Nanobody mutations against a Legionella DUF4949 protein

A glutamate stands out at this site, a negative charge in a loop beside strands rich in isoleucine and tyrosine. The target is a DUF4949 domain-containing protein from Legionella, possibly just one domain of it, and the binder is a nanobody. All structures and binding outcomes here are computer predictions, with nothing measured.

Target sequence: MKFSTKLSLLAGALIFAGSSFADPVCPDLKEIQLGGFSVAFGTANHYFTYKLSNYNTDTSWGFIMGPFAVPTREAALEAAYSALSSMNGSGIYYHECIYSTGISDLYAIAIQDPIVIPEKLKESIKSLMQ

Starting nanobody: EVQLVESGGGLVQAGGSLRLSCAASGSPVHKNKVGWYRQAPGKQRVVVASIGILGSIYYSNSVKGRFTISRDNAKNTVYLQMNSLKPEDTAVYYCWLLNPNGNQYWGQGTQVTVSS

Co-folded model of the target and the binder:
């Protein structure tokens, strides 16, 4: 093309500006709501709920909600389903996805595998409970 | 209301070190996603480092191995230790907080200038 210099600059600018490695799109909240939770975990009277799913995306995500100050795992799952069903909006990505629960001190976070499982998660959960 | 106040910026020679501090009020730093962005003249504000609510730490490739983010929950303060500084690290550095409801908060920024 006769304007290959301009097209090359635009193509070059688009390549650099558009980055080949865009941030992942957070899972759609409706997909998370359809998935629910598979387990609750934690210590006495403080539980988090968890589900591992692709949520119709290209990667797997660990979705975590909590803490729930309740006496049993079953009570935590019930509270989590109720809170999740009431949520709206989109996740905000910053190497993890944060979803608004509308409830103070109740967190809803989606994290890509393989960051989710190490000792750091255990320490962070302890800190949130304090 | 969440407020963030940065300090510790200044002029430093290449290869030197600086430690930035961000004193937070209105919310505990350990219950929020926190981090540092920077904006060089004529450029977009970009992430430098962050700590997630569950403790995950991110560094941009340009600062990995040279910068260390940390927090002190008792002082409600976030730190950025910057070692082996280069002229391309020259920027205004902003403290950033993202709460669980999705609201973002920014400090006013602190200037870091690295001379050769």
């Amino acid at each position: 093309m006769k304007f290959s210099t301009k097209l090359s600059l635009l193509a070059g600018a688009l390549i650099f500006a558009g980055s080949s490695f865009a941030d992942p799109v957070c899972p759609d909240l409706k997909e998370i709501q359809l998935g629910g939770f598979s387990v609750a975990f934690g210590t006495a009277n403080h539980y988090f709920t968890y589900k591992l799913s692709n949520y119709n995306t290209d990667t797997s995500w660990g979705f975590i909600m909590g803490p729930f100050a309740v006496p049993t795992r079953e009570a935590a799952l019930e509270a989590a389903y109720s809170a999740l069903s009431s949520m709206n909006g989109s996740g905000i990505y910053y190497h993890e996805c944060i979803y608004s629960t509308g409830i103070s001190d109740l967190y809803a976070i989606a994290i890509q595998d393989p960051i989710v499982i190490p000792e750091k998660l255990k320490e962070s959960i302890k800190s949130l409970m304090q | 209301e969440v407020q963030l106040v940065e300090s510790g910026g200044g002029l430093v020679q290449a290869g030197g070190s600086l430690r930035l501090s961000c004193a937070a009020s209105g919310s505990p730093v350990h219950k929020n996603k926190v981090g540092w962005y920077r904006q060089a003249p004529g450029k977009q504000r970009v992430v430098v480092a962050s700590i997630g609510i569950l403790g995950s730490i991110y560094y941009s490739n340009s600062v990995k191995g040279r910068f260390t983010i940390s927090r002190d929950n008792a002082k409600n303060t976030v730190y950025l230790q910057m070692n082996s500084l280069k002229p391309e690290d020259t920027a205004v550095y902003y403290c950033w907080l993202l709460n669980p409801n999705g609201n973002q908060y920014w400090g006013q920024g602190t200037q870091v200038t690295v001379s050769s």

Numbering runs sequentially along each chain, without an antibody scheme. The glutamate is the target's Glu96. At the start, the binder's CDR1 and CDR2 both reach it, CDR2 extends across the strands to a helix, and CDR3 lies against the target's Tyr94, Ile98 and Tyr107. Each design mutates the working design, meaning the best so far, which is initially the starting nanobody.

Y58R replaces a CDR2 tyrosine that rests against the target's His95. The variant is predicted to be a worse binder than the working design and is set aside. It has no reliable modelled pose, but a flexible, charged arginine may be a poor substitute for a ring beside the histidine.

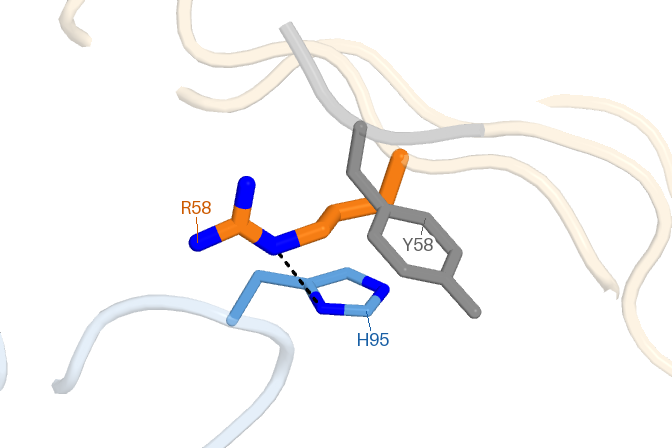
Y58R beside target His95, with the old side chain gray, the new one orange and target residues blue. The close-ups each come from a single predicted structure, whose polar contacts are dashed; the description keeps to bonds found in a majority of the models.

G52L/Y58F/L98F changes CDR2's Gly52, which grazes the target's Glu96, Tyr58, which meets His95, and CDR3's Leu98, which meets Ile98. Against the working design, predicted binding is about equivalent, so nothing is kept. Leu52 lies against His95 and Glu96, Phe58 retains His95, and Phe98 adds the target's Ile92, while the binder's Ser56 loses its hydrogen bond to Glu96. Gains and losses may cancel.

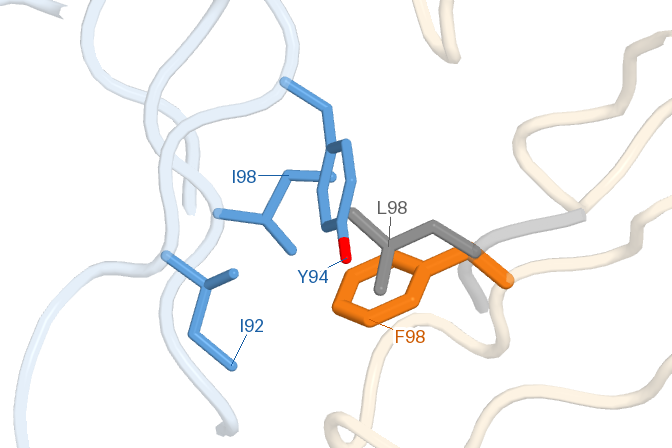
L98F with target Ile92, Tyr94 and Ile98.

I53F changes a CDR2 isoleucine that touches the target's Tyr107, Ile109 and Leu128 and hydrogen-bonds to Glu96 through its backbone. For this variant the predicted strength of binding grows, and it becomes the working design. Phe53 keeps the backbone bond and trades Leu128 for Ile98, while the binder's Lys31 gains a backbone hydrogen bond to Tyr107. A broad ring probably covers the hydrophobic strand surface better than a branched chain.

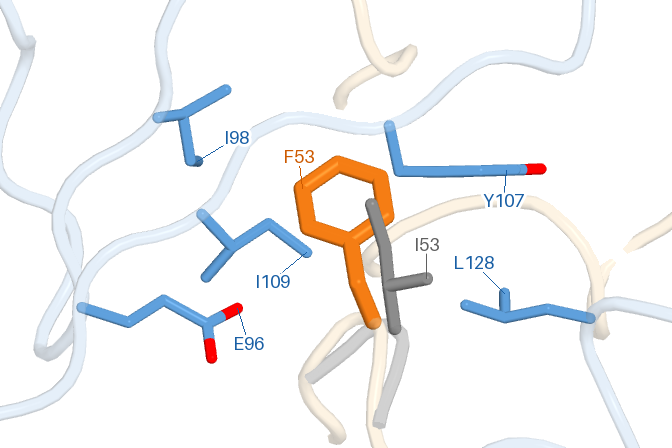
I53F with target Glu96, Ile98, Tyr107, Ile109 and Leu128.

P100K replaces the CDR3 proline that sits against the target's Tyr107. The mutation lowers predicted affinity sharply and is not kept. No dependable pose emerges. Proline restrains a loop and offers a compact nonpolar surface to an aromatic ring, and lysine may give up both advantages.

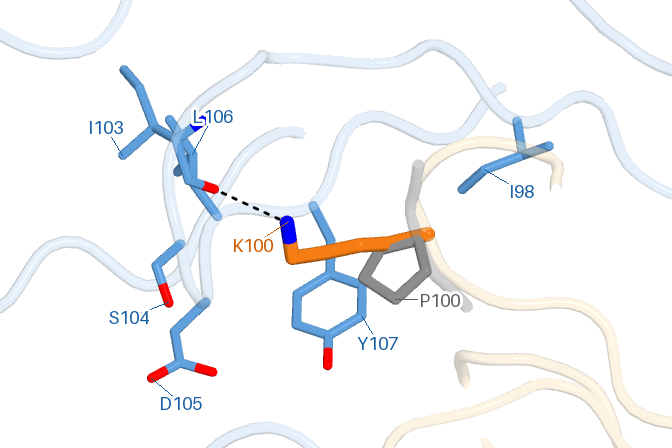
P100K with target Ile98, Ile103, Ser104, Asp105, Leu106 and Tyr107.

L54Y changes a CDR2 leucine that contacts the target's Ile109 and makes a backbone hydrogen bond to Ser124 in the helix. Versus the working design, this variant is predicted to be much the weaker binder, and Leu54 stays. The model cannot place it with confidence. One possibility is that the hydrophobic space between strands and helix offers no partner for a tyrosine hydroxyl.

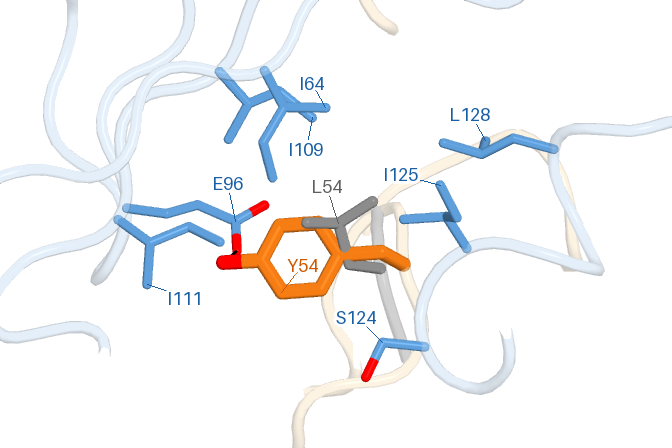
L54Y with target Ile64, Glu96, Ile109, Ile111, Ser124, Ile125 and Leu128.

K33M/P100K/N103R combines changes in CDR1 and CDR3. Lys33 forms a salt bridge with the target's Glu96, touches Tyr94 and hydrogen-bonds to its backbone. Pro100 meets Tyr107, and Asn103 has no lasting target contact. The prediction is far better binding, and all three mutations enter the working design.

Met33 lies against Tyr94 and Glu96, so the salt bridge is evidently dispensable in this combination. Lys100 runs along the target from Ser104 to Tyr107 and hydrogen-bonds to the backbone of Ile103 and Leu106. Arg103 makes no regular contact, and the binder's Ser50 gains a hydrogen bond to His95. Since P100K alone fared badly, the gain probably depends on one or both of its companions.

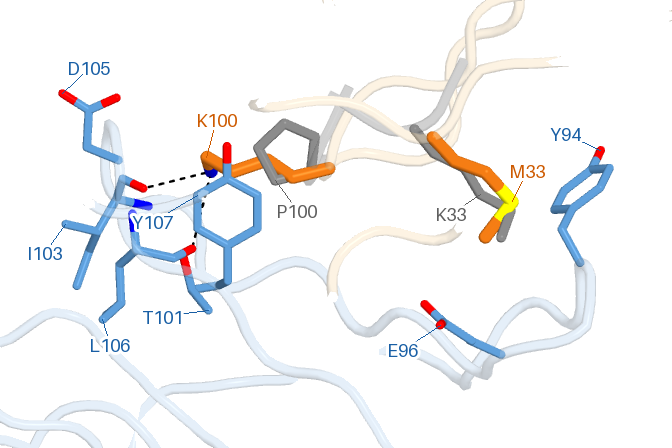
P100K and K33M with target Tyr94, Glu96, Thr101, Ile103, Asp105, Leu106 and Tyr107.

N101I replaces a CDR3 asparagine that hydrogen-bonds to the target's Ser100. The variant is modelled as a worse binder than the working design and is dropped. Ile101 only brushes the serine and cannot hydrogen-bond through its side chain. This stretch of target loop seems to prefer a polar partner.

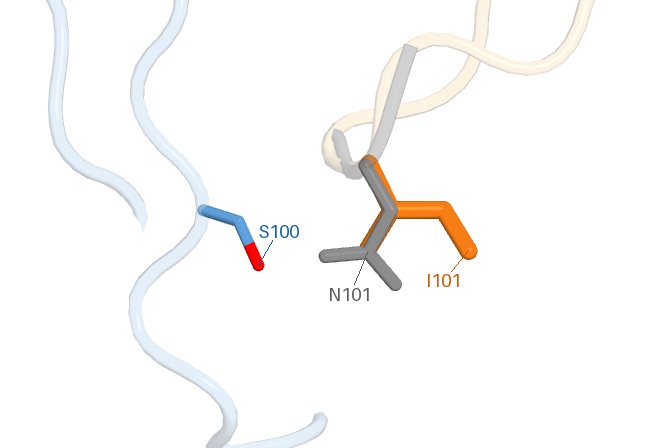
N101I beside target Ser100.

L54N/L98T/N99G alters Leu54, which touches the target's Ile109 and Ile111 and bonds to Ser124 through its backbone, Leu98, which meets Tyr94 and Ile98, and Asn99, which skims Ile98. Compared with the working design, predicted binding is far weaker, and none is retained. There is no trustworthy pose. Making two hydrophobic contact residues polar could explain this, as could loosening CDR3 with glycine.

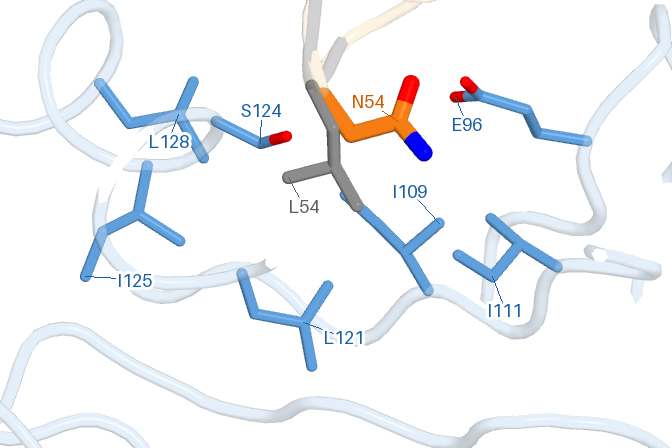
L54N, with the variant laid onto the earlier design's pose, near target Glu96, Ile109, Ile111, Leu121, Ser124, Ile125 and Leu128.

Q104P changes a CDR3 glutamine that both leans on the target's Tyr94 and hydrogen-bonds to it. The predicted strength of binding shrinks, so Gln104 remains. Pro104 makes no sustained contact with the target. Losing the hold on Tyr94 is the likely cost, though proline may also distort the base of the loop.

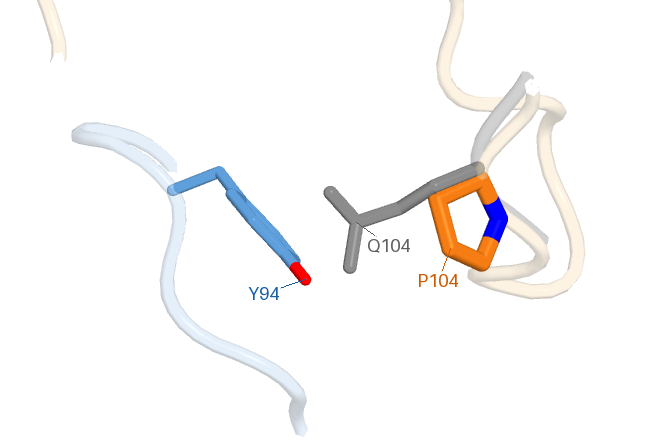
Q104P beside target Tyr94.

L98F now comes alone, replacing the leucine that lies against the target's Tyr94 and Ile98. It lowers predicted affinity substantially and is not adopted. Phe98 keeps both partners and adds Ile92, but the binder's Gln104 no longer leans on Tyr94 and Ser50 loses its bond to His95. The ring may crowd its neighbours. Its earlier appearance in a neutral combination suggests that the cost depends on the surrounding residues.

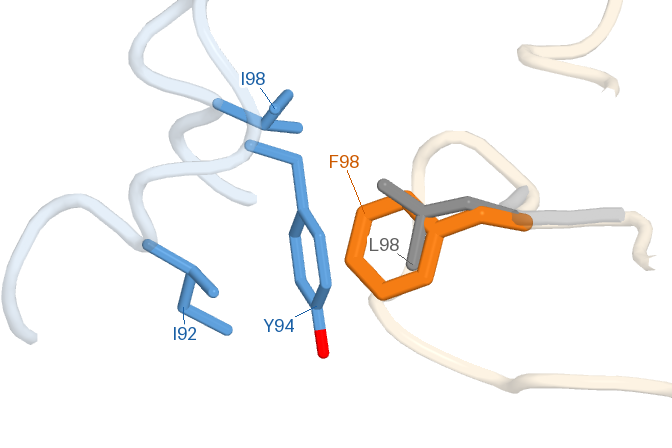
L98F with target Ile92, Tyr94 and Ile98.

L54F returns to the leucine that contacts the target's Ile109 and Ile111 and bonds to Ser124 through its backbone. Versus the working design, the variant is predicted to be about an equally good binder, and leucine stays. Phe54 keeps those contacts and extends to Phe48, Ile64, Leu121, Ile125 and Leu128, yet the wider reach brings no clear gain. Because a ring fits here, the hydroxyl looks the likelier problem in L54Y, although that mutation was made on an earlier working design.

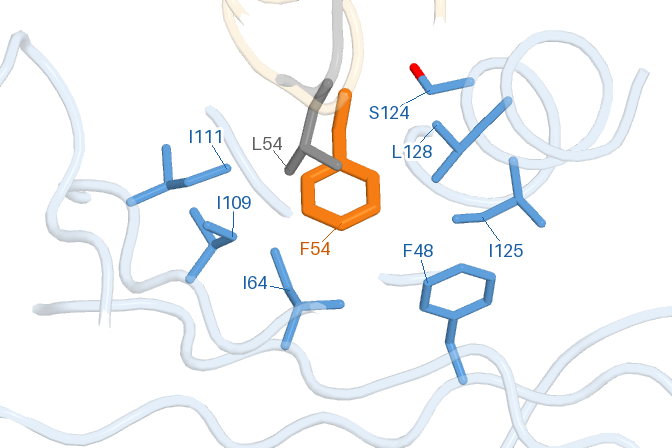
L54F with target Phe48, Ile64, Ile109, Ile111, Ser124, Ile125 and Leu128.

M33Y/Y58T/Q104M changes residues around one target loop. Met33 touches Tyr94 and Glu96, Tyr58 touches His95 and Glu96 and hydrogen-bonds to the latter, and Gln104 bonds to Tyr94. In short, much worse binding is expected, and the working design stands. No convincing pose is found. Added bulk at 33, the missing ring at 58 and the lost amide at 104 could each contribute.

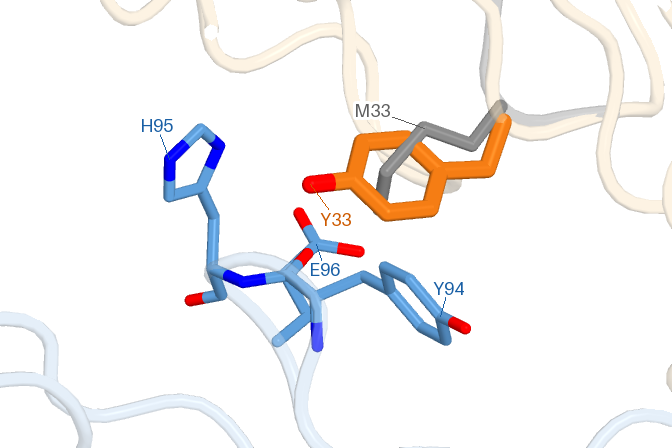
M33Y, with the variant laid onto the earlier design's pose, near target Tyr94, His95 and Glu96.

F53M/N99A/N101K replaces Phe53, which covers the target's Ile98, Tyr107 and Ile109 and bonds to Glu96 through its backbone, Asn99, which grazes Ile98, and Asn101, which bonds to Ser100. The variant is predicted to be a far worse binder than the working design and is discarded. Its pose is too uncertain to read. Losing the ring at 53 or the amide at 101 would fit earlier results, but no single mutation can be blamed.

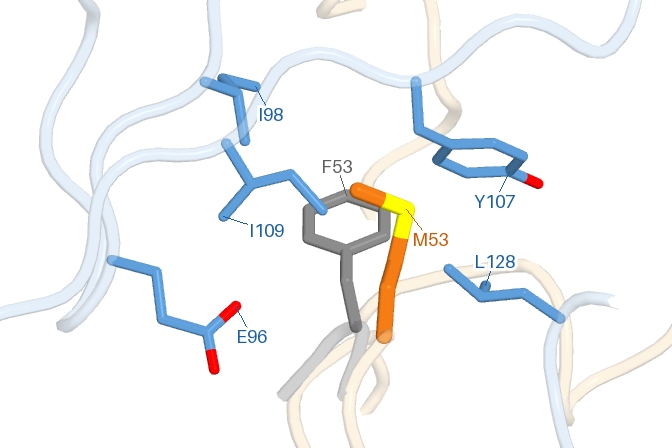
F53M, with the variant laid onto the earlier design's pose, near target Glu96, Ile98, Tyr107, Ile109 and Leu128.

G102F puts a ring on a CDR3 glycine that only skims the target's Ile98. Against the working design, predicted binding is weaker, so glycine stays. Phe102 reaches Ile92, Ile98 and Tyr99, and contacts elsewhere are both gained and lost. These do not clearly explain the result, though the loop may need glycine's backbone freedom.

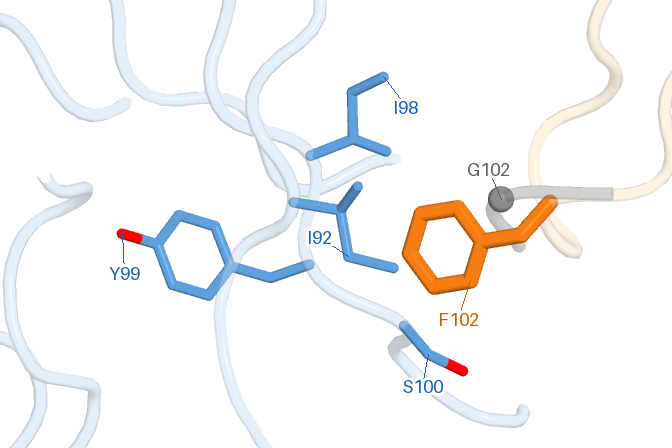
G102F with target Ile92, Ile98, Tyr99 and Ser100.

K100P restores the original proline in place of the lysine that runs from the target's Ser104 to Tyr107 and bonds to the backbone of Ile103 and Leu106. The predicted strength of binding grows, and this becomes the working design. Pro100 touches only Tyr107, but the binder's His30, Lys31 and Leu54 gain hydrogen bonds to Ser127, Gln130 and Glu96 respectively. Proline is now favored over lysine in two backgrounds, perhaps because it holds CDR3 in shape. The earlier large gain therefore seems to belong to K33M, N103R or both.

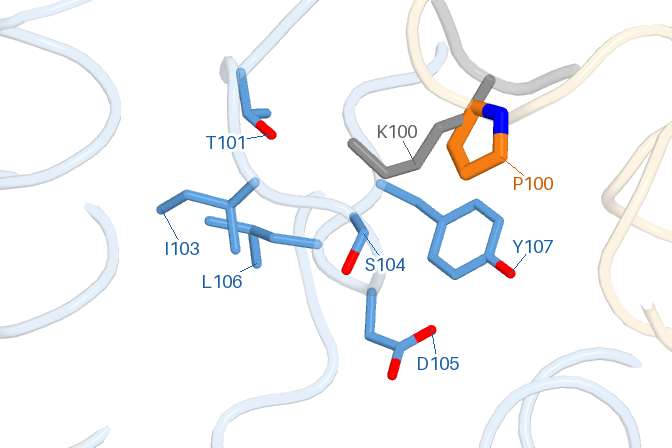
K100P with target Thr101, Ile103, Ser104, Asp105, Leu106 and Tyr107.

M33L changes the CDR1 methionine that lies against the target's Tyr94, Glu96 and Ile98. It lowers predicted affinity and is not kept. Leu33 makes only glancing contact with these residues. Hydrophobicity alone appears insufficient, and methionine's longer, unbranched chain probably reaches where leucine cannot.

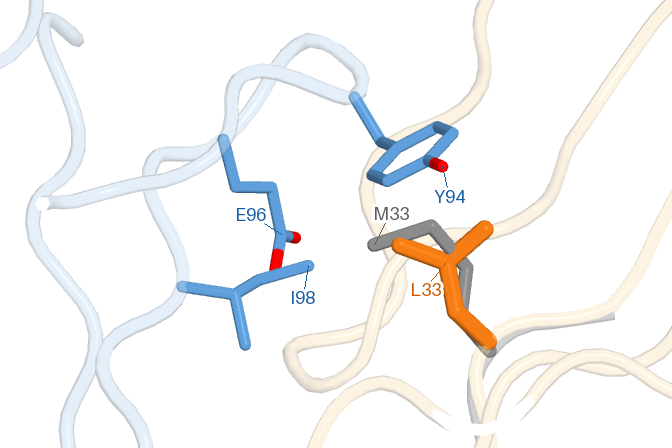
M33L with target Tyr94, Glu96 and Ile98.

The best design overall carries K33M/I53F/N103R. It is predicted to bind far better than the starting nanobody, with a confidently modelled interface.

Final nanobody: EVQLVESGGGLVQAGGSLRLSCAASGSPVHKNMVGWYRQAPGKQRVVVASIGFLGSIYYSNSVKGRFTISRDNAKNTVYLQMNSLKPEDTAVYYCWLLNPNGRQYWGQGTQVTVSS

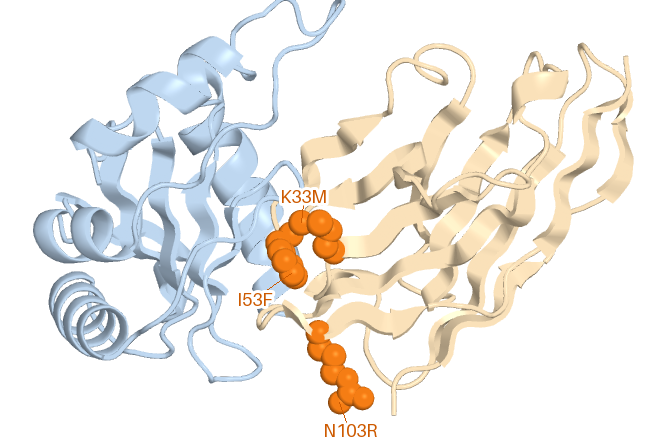
The final complex, with the target pale blue, the binder pale orange and the side chains that differ from the start as orange spheres.

The predictions favor a binder that covers the target's hydrophobic strands with closely fitting side chains. Position 53 does best with phenylalanine over Ile98, Tyr107 and Ile109, and position 54 takes leucine or phenylalanine beside Ile109 and Ile111. Methionine is favored over leucine at 33, leucine over phenylalanine at 98, and proline over lysine at 100. Arg103 is carried along, but its contribution is never isolated.

Around this core, the models favor an aromatic ring at 58 against the target's His95, asparagine at 101 for the Ser100 loop, glycine at 102, and glutamine at 104 for Tyr94. The target's Glu96 can be met by hydrogen bonds from the binder's Ser56 and CDR2 backbone, without a salt bridge. The predictions argue against tyrosine at 54, replacing the amides at 101 and 104 with nonpolar residues, and adding bulk to CDR3 merely to touch more of the target.